# Reshaping a nanobody interface against 8-oxo-dGTP diphosphatase

The binder, a nanobody, covers one face of a helix and the neighbouring strands of 8-oxo-dGTP diphosphatase from Eubacteriales. Hydrophobic side chains lie there among charged and polar ones. Nothing here is measured in a laboratory: the structures are predicted, and every effect is judged from those predictions.

Target sequence: MIEVTAAIIRQNGKILICQRPADKNCGLLWEFPGGKIEVGESGEQCVIRECYEELGIMLRVECELTDVVYKYPDRTVHIYFYLCEIVSGVPKNKEHNAIAWITPNELRQYKFCPADAKMLKMLLEESDSILFK

Starting nanobody: QVQLQESGGGLVQAGGSLRLSCAASGSISSFYFIGWYRQAPGKQRELVAVIRDDLKLYADSVKGRFTISRDNAKNTVYLQMDSLRPEDTAVYYCNAVRLGGTPQEYWGQGTQVTVSS

The two are predicted to dock like this:
Amino acid sequence: MIEVTAAIIRQNGKILICQRPADKNCGLLWEFPGGKIEVGESGEQCVIRECYEELGIMLRVECELTDVVYKYPDRTVHIYFYLCEIVSGVPKNKEHNAIAWITPNELRQYKFCPADAKMLKMLLEESDSILFK
Amino acid sequence: QVQLQESGGGLVQAGGSLRLSCAASGSISSFYFIGWYRQAPGKQRELVAVIRDDLKLYADSVKGRFTISRDNAKNTVYLQMDSLRPEDTAVYYCNAVRLGGTPQEYWGQGTQVTVSS
């Protein structure tokens, strides 16, 4: 089982989403930025490191929103979703096909990786409590 | 009121080394992050290296060449820059973040690093 983090980066009522490169698994599908937890690394450390590497930003991790175990044909992943805010830097697209700031109402316009389904449902149903206050 | 003072910049030939220092007027252990940005002429400011108690991060362009460290007794963070390249030429800024009710960013005045070929 592969341990993975994902960041729900909120700013001004919007969420940052990233489009996977065409040549990767789930290519051109959208995801939340993050990556594999490394040996000796906590989930908080991982999500901060991955977003720095991918976007050039430093995050504050506010809390864990949910986690998912998802079984792909060739691997099983355990994804930890963290609510985050940017404390330094401006996102730069360094590794993705595209990045976008979107409102919860816009989520349905994007095709996401299947492992993100639970987090998307939470964002659609609980957007005010997650994105505000 | 936090003040950050950079020092150690200058002119150096490619392949050389410099050590930047950032002295803080208060305890550096109270910062959530402290580190270094750089900005070359006509370019956007980029995060070069950052340190937290449990974390050191580096931009890909400097990994293996630059080392960030801290001295809590002197309230100083260092950036050791080895194997310098002309592309490292920039103004280097010390940056710190303190959490609280609202996250607060602090910036130094900047120090020029010029790497000649």

Numbering is sequential along each chain and follows no antibody scheme. The target's helix presents E44, Q45, I48, R49 and Y52, chiefly to the binder's CDR2. Its strands present M58 to V61, V87 and S88, chiefly to CDR1 and CDR3. All substitutions are in the binder.

## 1. R52F, D54T and E105Q

With R52F, D54T and E105Q introduced, predicted affinity rises. In CDR2, the binder's R52 trades a salt bridge with target E44 for a phenyl ring lying against E44, Q45 and I48, while T54 retains a hydrogen bond to target Q45. In CDR3, Q105 bonds to the backbone of target V87 instead of to S88. Covering the helix with a nonpolar ring may outweigh the lost ion pair, although no substitution is tested alone. All three are carried forward.

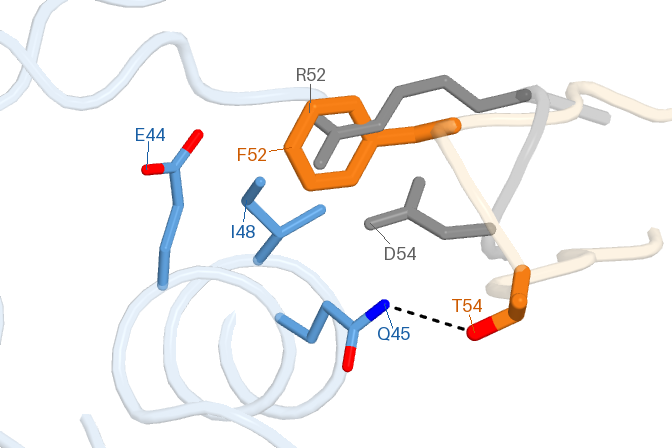
R52F and D54T beside target E44, Q45 and I48, with old side chains gray, new ones orange and target residues blue. In every panel, a dashed line is a polar contact in that particular model; the description keeps to bonds found in a majority of the models.

## 2. Y32E, F33L and L57V

Predicted affinity after Y32E, F33L and L57V is greatly reduced. No reliable pose emerges, so only the former contacts offer clues. In CDR1, Y32 hydrogen-bonds to target E44 and the V61 backbone, and F33 covers target I48 and M58. In CDR2, L57 meets target R49, Y52 and M58. Smaller side chains probably leave gaps, and E32 may repel the target's E44.

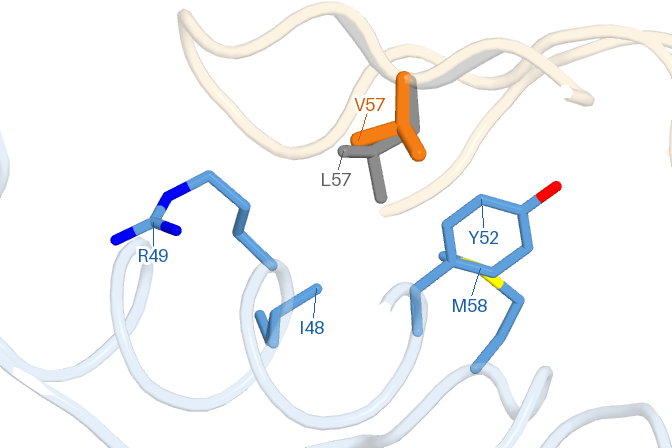
L57V, overlaid on the earlier pose, with target I48, R49, Y52 and M58.

## 3. Y32W, F52K and V97W

Carrying Y32W, F52K and V97W, the binder is predicted to be severely impaired relative to the best design so far. Its placement becomes uncertain. Tryptophan lacks the hydroxyl of Y32 and may be too large where CDR3's V97 touches target V87. Lysine could pair with target E44, but would cover I48 poorly.

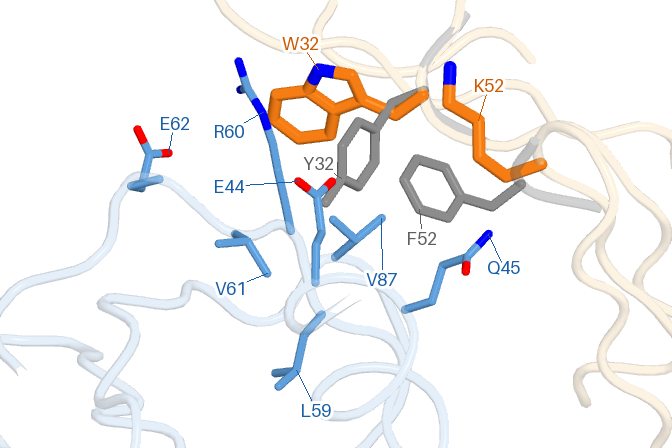
Y32W and F52K, overlaid on the earlier pose, near target E44, Q45, R60 and V61.

## 4. V50Y and V97I

Per the model, V50Y with V97I probably lowers affinity sharply. The binder's V50, in CDR2, and V97 rest against target M58 and V87 respectively. Both replacements are larger, so crowding is plausible, but there is no dependable pose to confirm it.

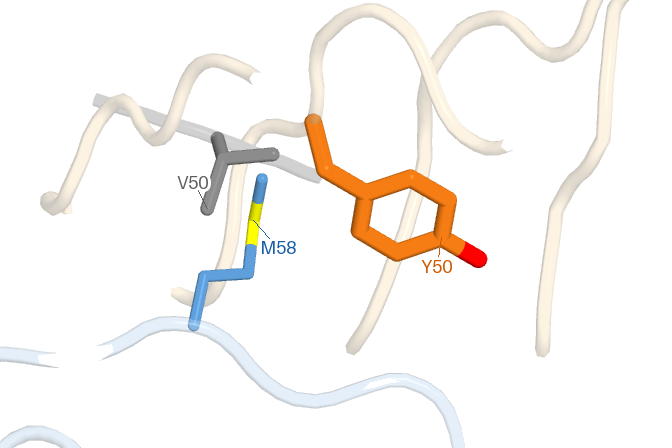
V50Y beside target M58.

## 5. Y32H, D53E and T54Y

If we introduce Y32H, D53E and T54Y, we see much looser predicted binding. The complex is poorly defined. Histidine may be too short to make the bonds of Y32, and tyrosine is bulky for the site where T54 bonds to target Q45. The binder's D53, also in CDR2, only grazes Q45 beforehand.

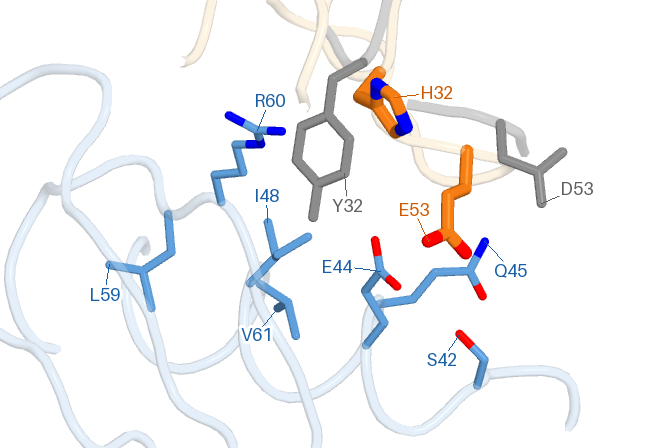
Y32H and D53E, overlaid on the earlier pose, near target E44, Q45, R60 and V61.

## 6. F52W, Y58H and R98G

With F52W, Y58H and R98G introduced, computed affinity falls steeply. The binder's W52 still touches target Q45 and I48 but no longer E44, and Y32 loses its bond to E44 too. The larger ring may disturb this corner. H58 in CDR2 and G98 in CDR3 hardly reach the target, though they could alter loop shape.

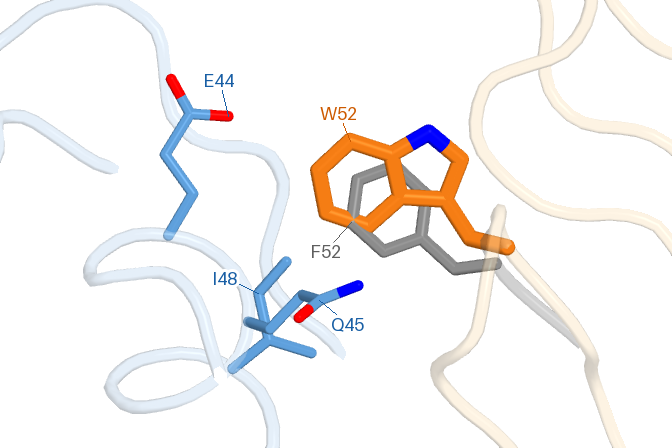
F52W beside target E44, Q45 and I48.

## 7. Y32R, F52H and A59S

Modelled affinity after Y32R, F52H and A59S is much reduced. No convincing pose remains. Arginine would place a positive charge near target R60, and histidine offers target I48 a smaller, more polar ring. The binder's A59, in CDR2, only brushes target Y52, so its role is unclear.

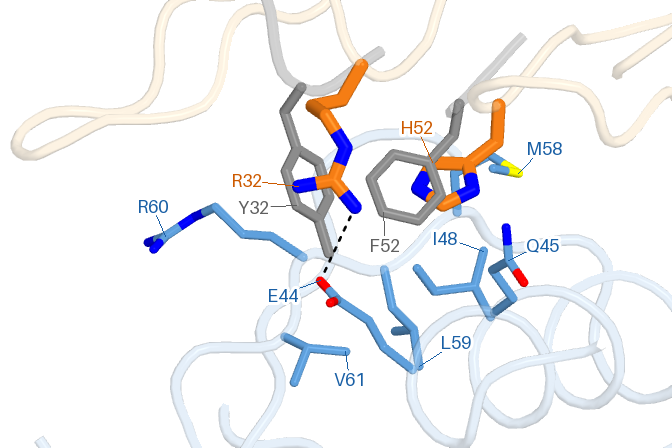
Y32R and F52H near target E44, Q45, I48 and R60.

## 8. F31L, T102V and Q105E

Carrying F31L, T102V and Q105E, the binder is impaired in predicted binding against the best design so far. Restoring glutamate at 105 removes the hydrogen bond and packing that glutamine makes with target V87. The binder's L47 and V97 also lose contact with target M58 and V87, while F33 gains V87 and L99 gains R60. Positions 31 (CDR1) and 102 (CDR3) make no lasting contact before or after, and the cause remains unresolved.

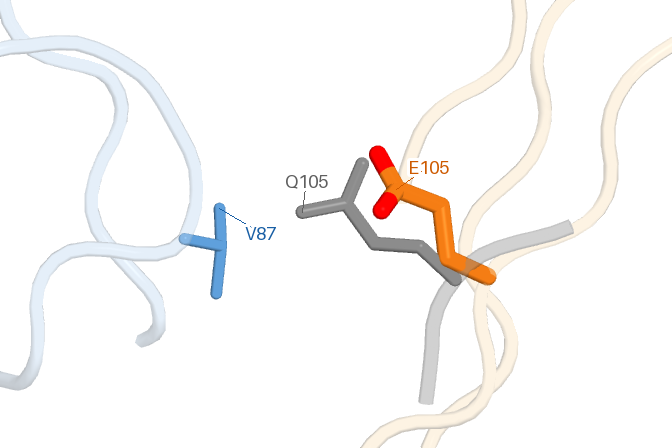
Q105E beside target V87.

## 9. F33I, F52K and L55V

Per the model, F33I, F52K and L55V together probably weaken binding greatly. All three original side chains touch target I48, including L55 in CDR2. Removing both rings and shortening the leucine plausibly strips this hydrophobic cluster, and the binder no longer finds a clear position.

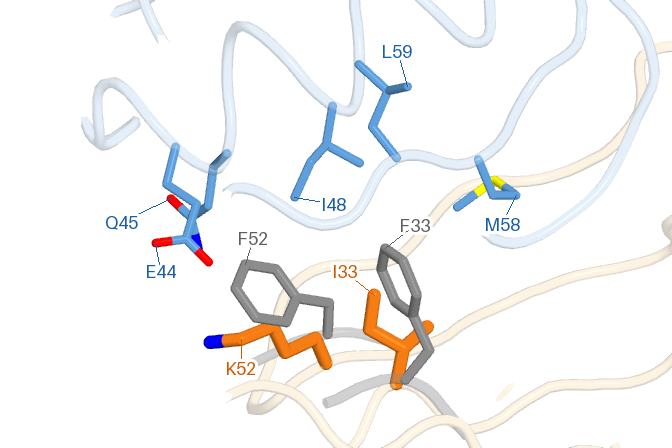
F33I and F52K, overlaid on the earlier pose, near target E44, Q45, I48 and M58.

## 10. F33P, T54L and G101N

If we introduce F33P, T54L and G101N, the prediction is far looser binding. No trustworthy pose results. Proline cannot cover target I48 and M58 as phenylalanine does, and leucine's side chain cannot hydrogen-bond to target Q45. CDR3's G101 bonds through its backbone to target R60, perhaps in a conformation that suits glycine.

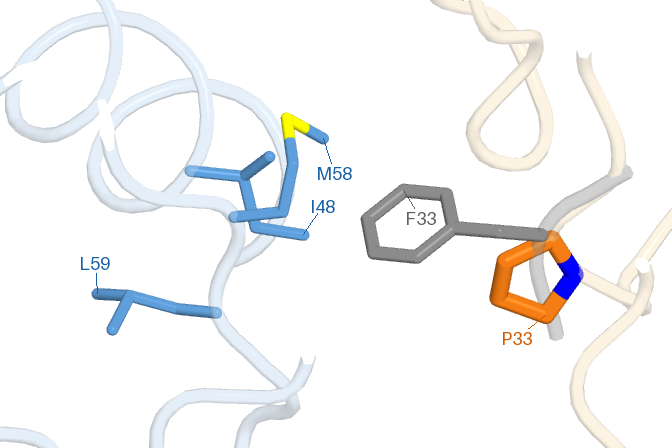
F33P, overlaid on the earlier pose, with target I48, M58 and L59.

## 11. Y32D, Y58V and G100P

With Y32D, Y58V and G100P introduced, expected affinity drops heavily. The binder's placement is again uncertain. Aspartate lacks the reach of Y32 and brings negative charge towards target E44. The binder's Y58 and G100 have little or no target contact, although proline could distort CDR3.

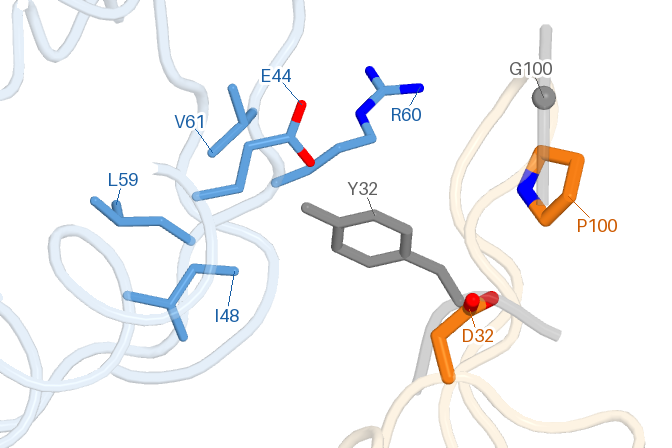
Y32D and G100P near target E44, I48, R60 and V61.

## 12. G100D and Q105V

Predicted affinity after G100D and Q105V is improved. Neither new CDR3 residue holds a steady contact, and the bond from position 105 to target V87 disappears. Elsewhere, the binder's F33, L99 and P103 gain packing on target V87, R60 and E85 respectively, while some other packing is lost. Much of this also occurs in variant 8, with the opposite outcome, so the contacts do not explain the gain. Both substitutions are kept.

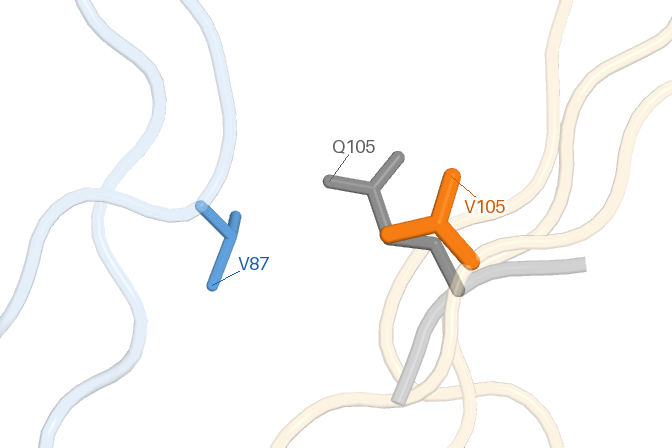
Q105V beside target V87.

## 13. Y32Q, F52V and L57D

Carrying Y32Q, F52V and L57D, the binder is predicted to bind far more weakly than the best design so far. It has no credible pose. Two rings are lost from around target E44, and aspartate replaces a leucine lying against target R49, Y52 and M58. Even with that arginine nearby, a charge probably suits the largely nonpolar site poorly.

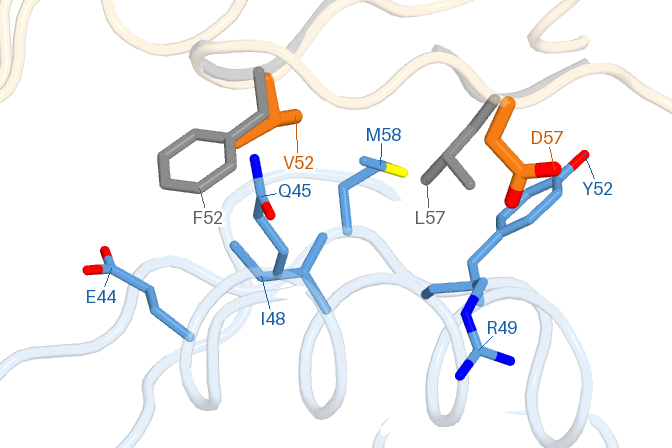
L57D and F52V, overlaid on the earlier pose, along target E44, Q45, I48, R49, Y52 and M58.

## 14. F33Y, A59G and L99D

Per the model, F33Y, A59G and L99D together probably boost affinity. The binder's Y33 preserves the ring's packing on target I48, M58, L59 and V87 and adds a hydrogen bond to the L59 backbone. In CDR3, D99 stays against target R60 and now forms a salt bridge with it. G59 remains peripheral, but the backbone of neighbouring Y58 gains a bond to target Y52. Adding polar bonds while preserving packing may explain the improvement, though the credit cannot be divided. All three are retained.

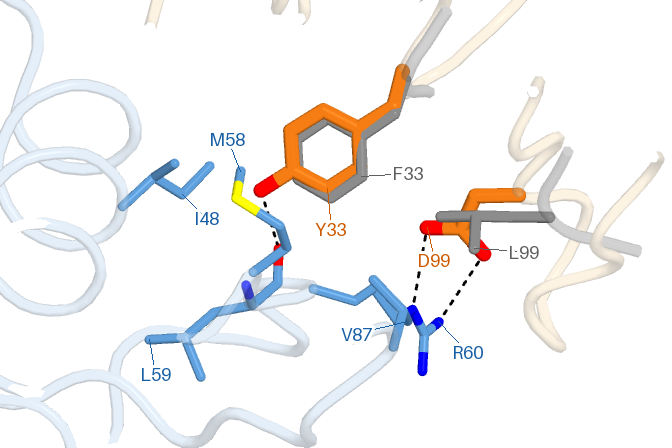
F33Y and L99D with target I48, M58, L59, R60 and V87.

## 15. D53S, L57E and Y58M

If we introduce D53S, L57E and Y58M, modelled binding becomes much looser. The pose is unreliable. Glutamate, like aspartate before it, puts charge where L57 packs on target Y52 and M58, a plausible liability. The binder's D53 is marginal and Y58 bonds through its backbone, so their effects are harder to infer.

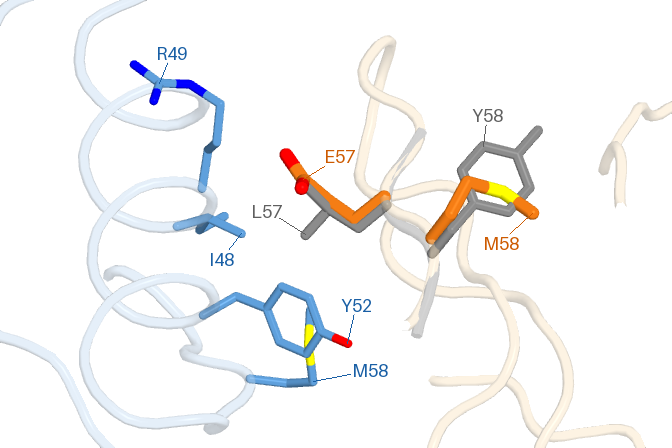
L57E and Y58M, overlaid on the earlier pose, with target I48, R49, Y52 and M58.

## 16. Y33F, D53Y and D99E

With Y33F, D53Y and D99E introduced, predicted affinity falls drastically. No well-defined complex remains. Y33F removes the hydroxyl available to the target's L59 backbone, but earlier designs tolerate phenylalanine here. A bulky Y53 near target Q45, or a longer acid facing target R60, may therefore contribute.

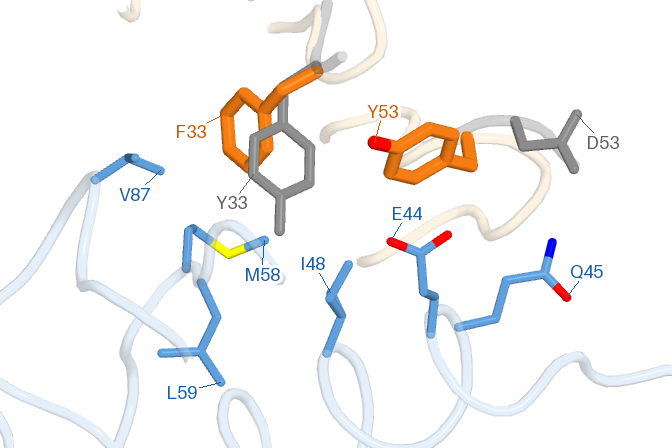
Y33F and D53Y, overlaid on the earlier pose, near target Q45, I48, M58 and L59.

## 17. Y33L and F52T

Computed affinity after Y33L and F52T is greatly reduced. The binder cannot be placed with confidence. Both rings that cover target I48 give way to smaller side chains, and the side-chain bond to target L59 is no longer possible. Lost packing is the likely explanation.

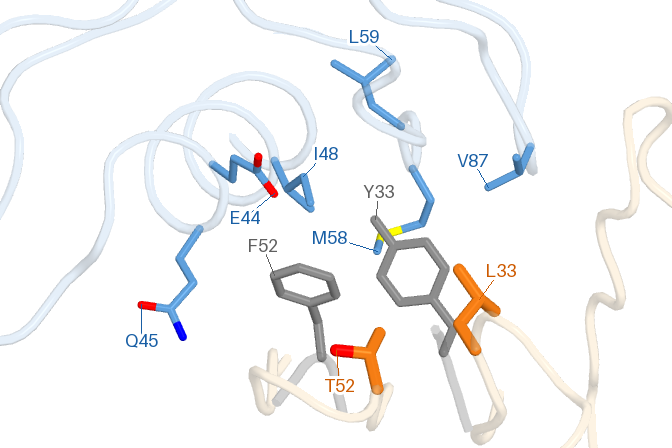
Y33L and F52T with target E44, Q45, I48, M58, L59 and V87.

## What the target wants from a binder

The best design overall is variant 14, which differs from the start by F33Y, R52F, D54T, A59G, L99D, G100D and E105V. It has a confidently modelled interface and is predicted to bind far better than the starting nanobody.

Final sequence: QVQLQESGGGLVQAGGSLRLSCAASGSISSFYYIGWYRQAPGKQRELVAVIFDTLKLYGDSVKGRFTISRDNAKNTVYLQMDSLRPEDTAVYYCNAVRDDGTPQVYWGQGTQVTVSS

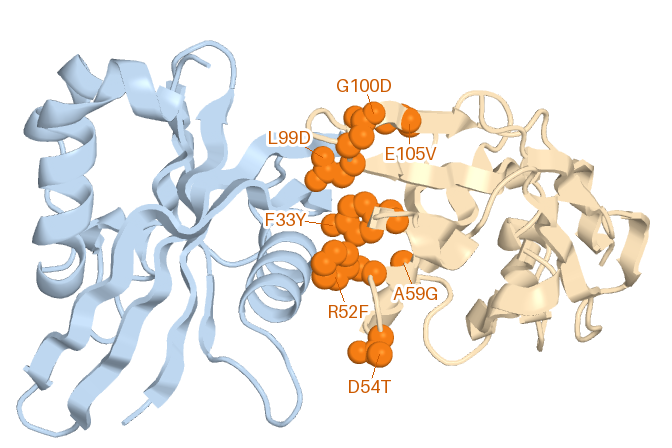
The final complex, with the target pale blue, the binder pale orange and side chains that differ from the start as orange spheres.

The predictions favor a hydrophobic centre over target I48, M58 and Y52. The binder supplies it with an aromatic ring at 33, preferably tyrosine, phenylalanine at 52, leucines at 55 and 57, and a small valine at 50. Around it they favor well-placed polar groups: the binder's Y32 and Y33 reach the backbone of target V61 and L59, T54 meets Q45, and D99 pairs with R60, which the G101 backbone also engages. Framework Y37 and D60, bonded to target S88 and K94, are never varied.

The predictions disfavor replacing the binder's Y32, removing the ring at 33, exchanging F52, shortening or charging L57, and adding bulk at 50, 53, 54 or 97. Because every variant changes several residues, these preferences are inferences from combinations rather than established effects of single substitutions.